# Reshaping a minibinder against a Parvimonas acetyltransferase

The target is the [ribosomal protein bS18]-alanine N-acetyltransferase from Parvimonas.

Target sequence: MILYRYAENKDVFDILSLDNENFSNNFKEAFYLEYIKNQRVIVAEKEENVIGYVIFNQILDEAEIYKIVVLKELRKKQIAFKIIEFLLNELKKNNVKKIFLEVRKNNIPAINLYKKCGFINIREIVDYYNNPKENGIMMLKEVV

Starting minibinder: SKDEEKSKEAEELKKEFDKKVKDPKKVGKVGEILDEVKELAEKNKKAEEIFYELREKLKKAYFQ

This is the structural model for those sequences.
């Protein structure tokens, strides 16, 4: 079964390998360890392996979702949706009122996932992303 | 004025952020600075502008 939980330091290697990142990138590792320390990373675990994660921040009554990653071969099993649901329940417990994210305009699967989770488009940002250059969509969920 | 004090505080925090954002050993302090600027931004327009500037710098440094 899949367990959804806050990340621990032991998870950092699996998290970075899901991104297909160079493991010698000290900047990214230090950033992820700091966010793990502050309970800003949630993982999906299957058979003691991290198969997906979200990294986010909360400041006062607002939160931002920075990134959601799921293992490529498992993406059609609603794991990302369940990661987001776990996060939303946690943010609600923490009195978050507004949750923001940005997404590439052409990432239709992600946009549809976020809409399913109750996010709405609030702004298009010209040339927000690079490599390739692409507009971003800012989305918002207001917590009731 | 209290608005000018908050604007100056946010500018000082931006200077500290810029010194530290490229140092992996300062990731924790960089996060604290961002939190402080966000608190100022709730009631100060200049601090709000600085907060979004710093947030973008952080995302580029850590997620590019």

Every structure and effect described here was computed by prediction, and none was measured.

## The edges of the interface

The first mutant was E56S, in the binder's third helix, where the glutamate hydrogen-bonded to and lay against target Y128. No effect on affinity was expected. Serine only grazed Y128, which suggested that the hydrogen bond was dispensable. The starting design remained the reference, the best design so far and the basis for the next mutant.

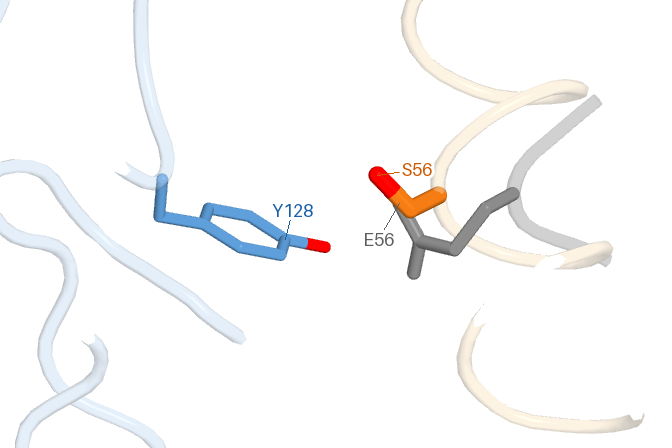
E56S beside target Y128, with the old side chain in gray, the new one in orange and target residues in blue. Here and below, any dashes link polar atoms that lie close in one sampled model; the text goes by what most predictions agree on, which may be fewer bonds.

D23V/G28T/D35P changed a loop residue and two positions in the second helix, which had brushed target F27, E34 and I59, respectively. It produced much weaker predicted binding, with no reliable pose, and was dropped. Proline within a helix is a plausible culprit, though it was not tested separately.

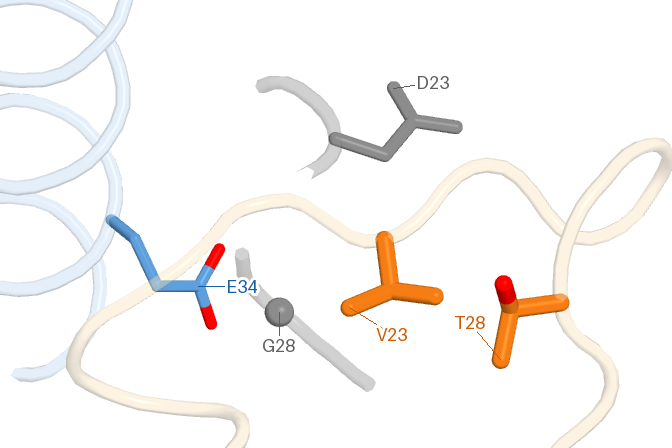
G28T and D23V with target E34, the mutant overlaid on the earlier pose.

## The third helix and the aromatic patch

In K22E/L58A/A61W, binder L58 had rested on target F31, while K22 and A61 only skimmed target F27. The prediction was unfavorable, and the binder could not be placed with confidence. Shrinking one side chain and enlarging its neighbor may have spoiled the fit, so the reference stood.

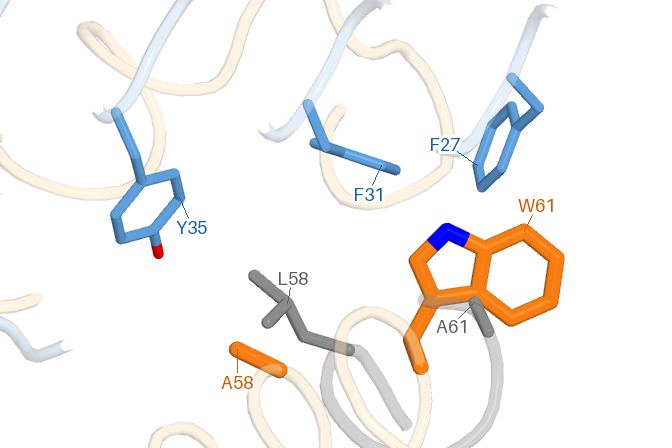
A61W and L58A near target F27, F31 and Y35.

E56D/L58G/F63Y altered the partners of target Y128 and F31, along with binder F63, which nestled among target F31, Y32, I55, Y66 and K67. Its predicted affinity trailed the reference's by a wide margin, and no dependable pose emerged. Glycine may have loosened the helix, or the added hydroxyl may have suited the greasy pocket poorly.

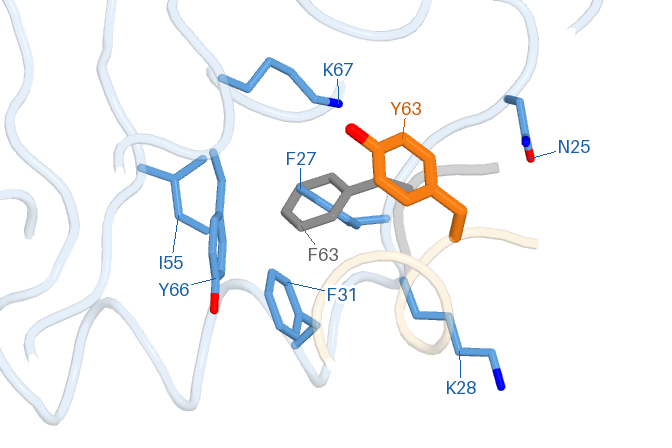
F63Y among target N25, F27, K28, F31, I55, Y66 and K67.

E39H/E56H/F63P replaced that same phenylalanine and the glutamates lying against target L60 and Y128. With these in place, the binder was predicted to underperform the reference badly, and its position was uncertain. Proline removes the aromatic ring and disrupts helical hydrogen bonding, making it the likeliest of the three suspects.

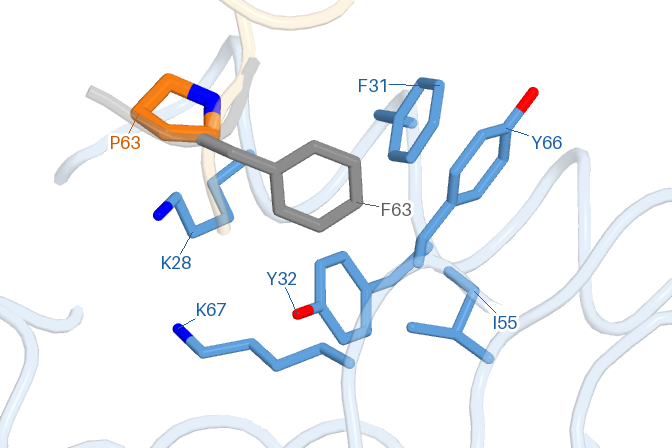
F63P with target K28, F31, Y32, I55, Y66 and K67, the mutant overlaid on the earlier pose.

L58R put a charge in place of the leucine on target F31. The modelled interaction was preserved at about the reference's level. Arginine lightly touched target Y35, N57 and Y66, while binder P24 picked up target A30 and binder V27 traded A30 for Y35. Small adjustments apparently made up for the leucine, but the substitution was not kept.

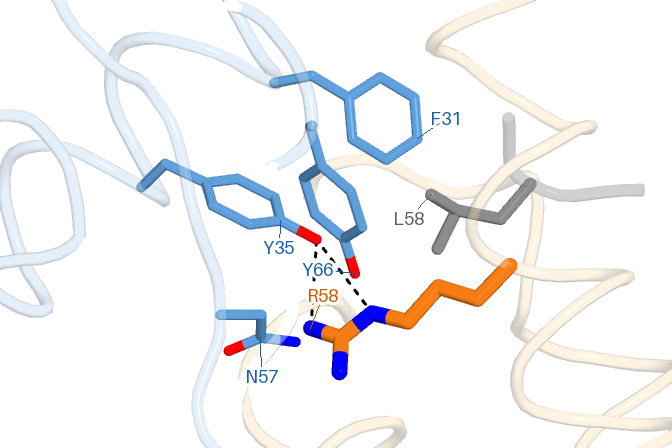
L58R near target F31, Y35, N57 and Y66.

## The acidic strands and the neighboring pocket

E42Y/F51V/R55L changed the residues covering target L60 and I59, plus an arginine salt-bridged to target E64. The expected effect on affinity was strongly detrimental, with no trustworthy pose. Leucine cannot pair with a carboxylate and valine has less reach than phenylalanine, so either could have contributed.

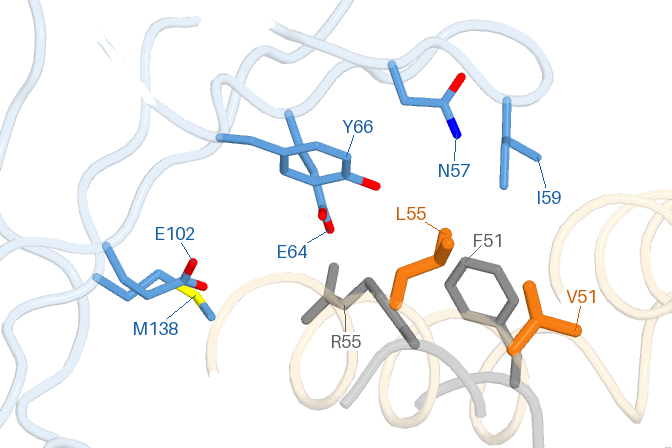
R55L and F51V with target N57, I59, E64, Y66, E102 and M138.

K59N/Y62F/F63W reworked the end of the third helix. Binder K59 had lain on target Y66, paired with E102 and hydrogen-bonded to Y128. Binder Y62 had contacted target F27 and F31, with a backbone hydrogen bond to K28, and F63 had filled the aromatic pocket. Predicted binding was far weaker and the pose unresolved, perhaps through the lost charge or the bulk of tryptophan.

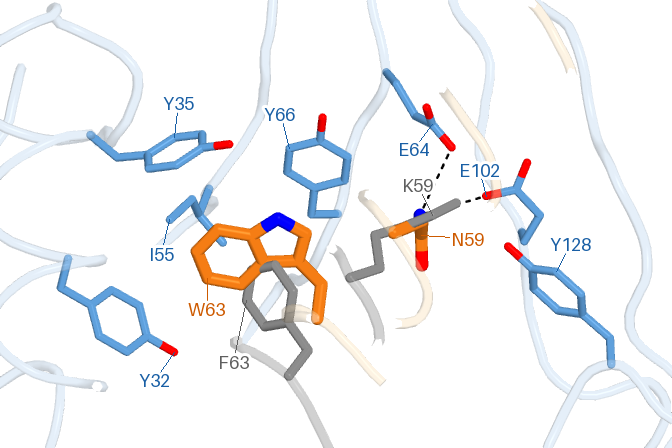
F63W and K59N with target Y32, Y35, I55, E64, Y66, E102 and Y128.

Y62F was then tried alone, removing just the hydroxyl from the ring beside target F27 and F31. The prediction was strongly favorable, and this mutant became the reference. The pose shifted, seating F62 among target F31, Y32, Y35, I55 and Y66, while binder P24 gained target A30 and F31, and binder D35 settled on L60. Without a polar tip, the ring could probably bury itself more easily. The previous mutant's trouble therefore seemed to involve K59N or F63W.

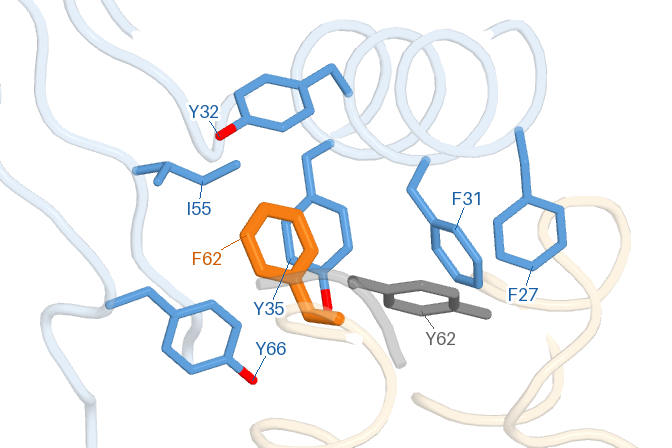
Y62F among target F27, F31, Y32, Y35, I55 and Y66.

## Around target I59 and L60

D35L made the second-helix residue resting on target L60 hydrophobic. Its predicted affinity fell short of the reference's, and it was set aside. Leucine still met L60, but binder K38 lost its salt bridge to target D61, and binder P24 slipped off A30 and F31. A sensible local pairing seemed to have carried costs elsewhere.

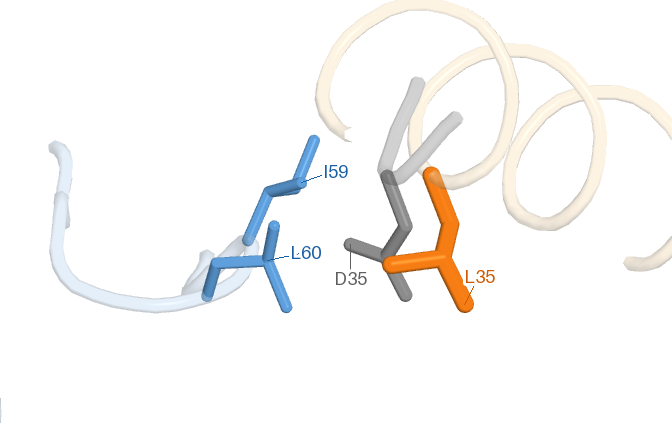
D35L beside target I59 and L60.

V27H/K38L/K59Y replaced a valine touching target F31 and E34, and two lysines: K38, paired with target D61 and E62, and K59, paired with target E64 and E102. The binder was predicted to fare far worse than the reference and found no convincing pose. Removing two positive charges opposite so acidic a surface was a likely cause.

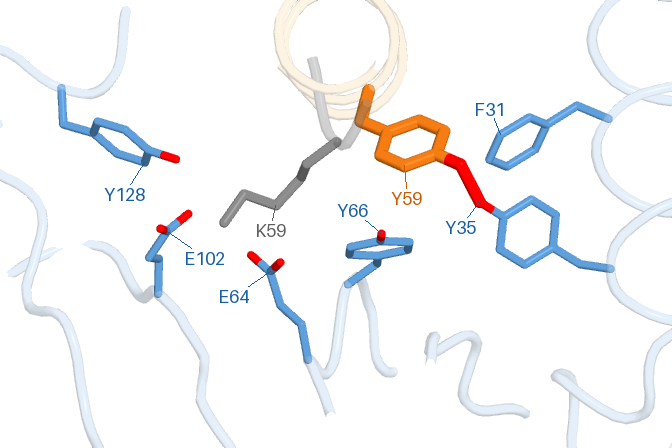
K59Y with target F31, Y35, E64, Y66, E102 and Y128.

Before E39R/F51E/R55K, binder E39 grazed target L60 and F51 covered I59, while R55 leaned on I59, E64 and F100 and formed salt bridges with E62 and E64. Once the substitutions were made, the modelled interaction was severely undermined. The pose moved, R39 and E51 made no lasting contact, and K55 held only its bridge to E64. Lysine's charge may have been a poor substitute for arginine's broad contact, and glutamate a poor partner for I59.

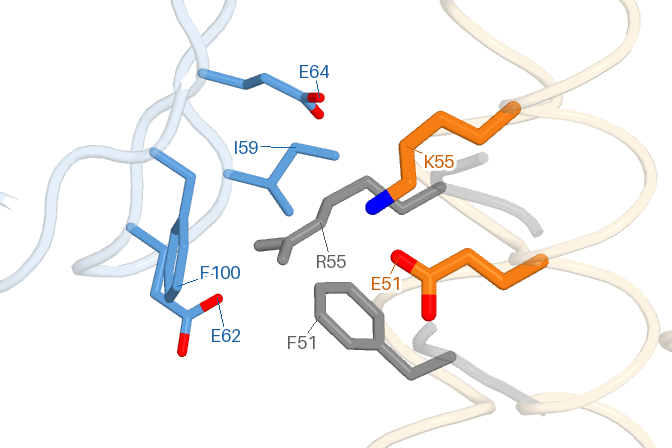
R55K and F51E with target I59, E62, E64 and F100.

## The helix around target F31

P24V changed the loop proline lying across target F27, A30 and F31. The expected effect on affinity was sharply detrimental. Valine kept only F27, and the binder shifted, recovering some contacts of the starting design, such as its E42 on target L60. Proline's rigid ring probably helped hold the improved pose, so it stayed.

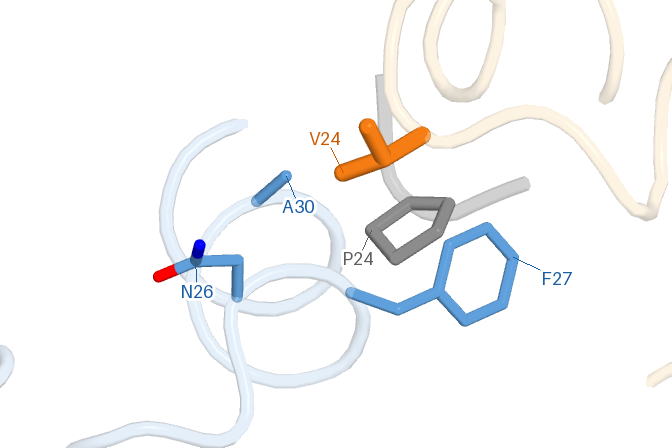
P24V near target N26, F27 and A30, with the old binder overlaid on the new pose.

D35V/E39I/F62L changed the two acidic residues at target L60 and the phenylalanine among target F31, Y32, Y35, I55 and Y66. It produced tighter predicted binding and became the reference. V35 rested on L60, I39 barely reached it, and L62 met target F27, F31, Y35 and Y66. Position 62 evidently did not need an aromatic ring. No substitution could be credited individually, and the earlier D35L result argued against simple greasiness at position 35 as the explanation.

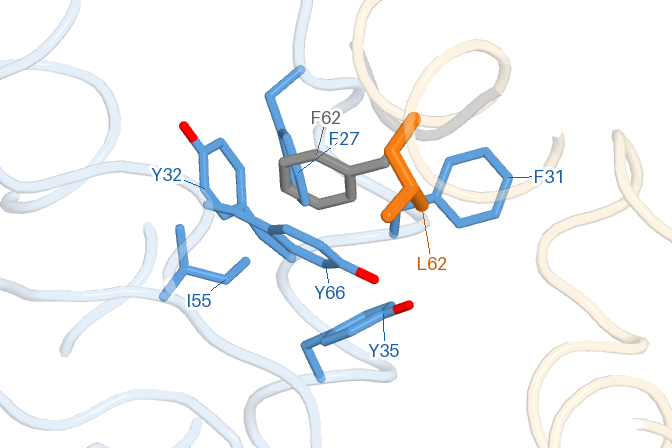
F62L among target F27, F31, Y32, Y35, I55 and Y66.

## The rim and the salt bridges

In D23E/Y52P/K59R, binder D23 had skimmed target F31, Y52 had hydrogen-bonded to target E62, and K59 had lain on Y66 while bridging E64 and E102. The prediction was strongly unfavorable, without a credible pose, and the mutant was discarded. Both charges were conserved, which made the helical proline an obvious suspect without clearing the other two.

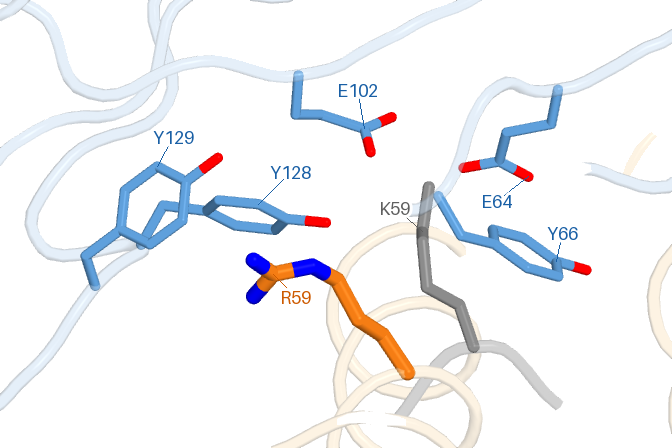
K59R with target E64, Y66, E102, Y128 and Y129.

L34Q/A61V/Q64G altered a leucine on target I59, an alanine with no stable target contact, and the terminal glutamine, which touched target K28 and shared a backbone hydrogen bond with N26. Its predicted affinity exceeded the reference's, so all three were carried forward. Q34 stayed on I59, V61 reached target F31, G64 let go, and binder F63 gained target Y32. Better packing on the aromatic patch may have outweighed the lost terminal contacts, though the substitutions were not separated.

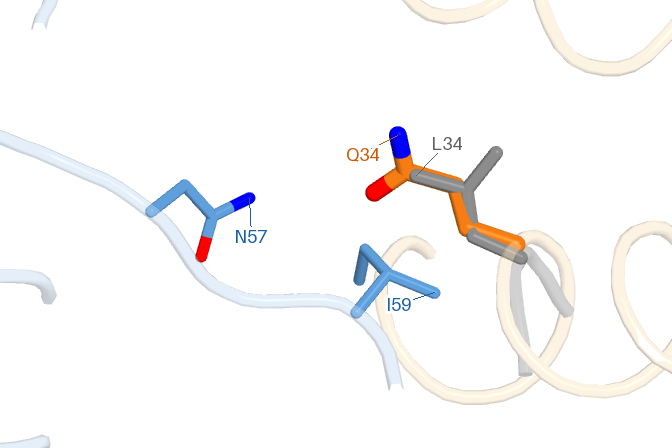
L34Q beside target N57 and I59.

P24K/Q34S/K38A replaced the proline on target F27, A30 and F31, the glutamine on I59, and the lysine that ran along I59 and L60 to pair with E62. The binder was predicted to fall far below the reference, with no well-defined pose. Losing P24 had already been costly alone, and two shorter side chains probably left I59 less covered.

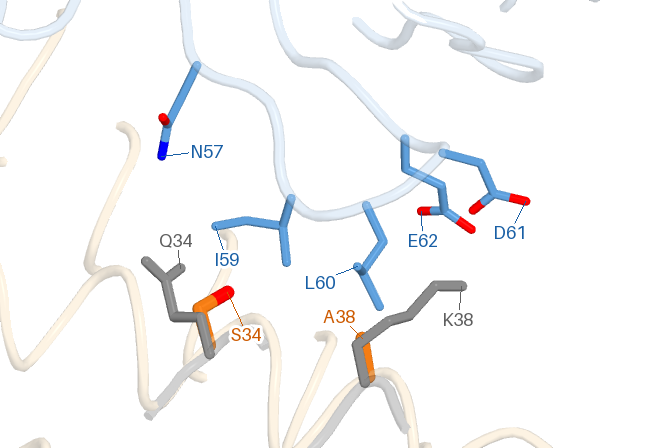
K38A and Q34S with target N57, I59, L60, D61 and E62, the mutant overlaid on the earlier pose.

D23K reversed the charge of a loop residue that only brushed target F31. The modelled interaction was greatly weakened, and the reference stood. Lysine made no persistent target contact, so the contacts did not explain the loss. The aspartate may have helped shape the loop carrying P24.

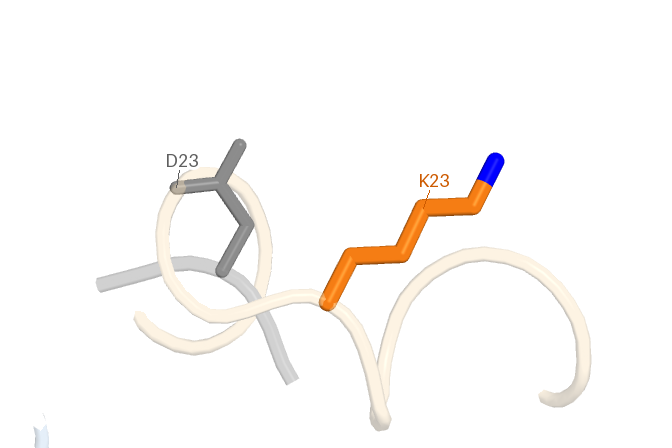
D23K, with no target residue close enough to be drawn.

F51L/Y52K/K59R changed the phenylalanine on target I59, the tyrosine hydrogen-bonded to target E62, and the lysine on Y66 that bridged E64 and E102. The expected effect on affinity was heavily detrimental. L51 and K52 lost steady contact, R59 kept Y66 and E102 but not E64, and binder P24 left target A30 and F31. Several modest losses probably added up.

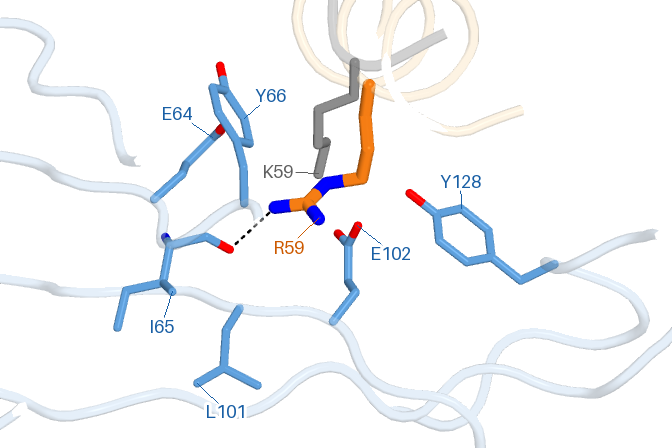
K59R with target E64, I65, Y66, L101, E102 and Y128.

## The whole interface

The best design was the one reached with L34Q/A61V/Q64G, differing from the start by L34Q/D35V/E39I/A61V/Y62L/Q64G. It had a confidently modelled interface and was predicted to bind far better than the starting design.

Final sequence: SKDEEKSKEAEELKKEFDKKVKDPKKVGKVGEIQVEVKILAEKNKKAEEIFYELREKLKKVLFG

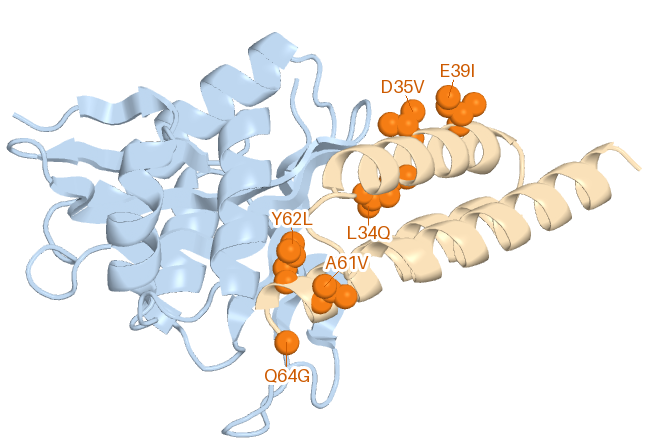
The final complex, with the target in pale blue, the binder in pale orange and side chains that differ from the start as orange spheres.

The predictions favor nonpolar side chains against the target's aromatic patch of F31, Y32, Y35 and Y66. Binder position 62 suits phenylalanine or leucine better than tyrosine, with V61 and F63 alongside. P24 and V27 cover the target helix around F31, and both P24 and its neighbor D23 are best left alone.

Opposite target E62, E64 and E102, the predictions favor keeping binder K38, R55 and K59, with Y52 supplying a hydrogen bond. Binder F51, Q34 and V35 cover target I59 and L60. Much of this evidence came from combined substitutions, but even swaps between lysine and arginine appeared only in poorer mutants.

Binder positions 56 and 58 looked more forgiving, tolerating serine and arginine in the starting design. The changes to avoid are prolines in helices, stripping the positive charges, replacing F51 or F63, and adding hydrophobic bulk at the rim, as D35L did, without checking the rest of the pose.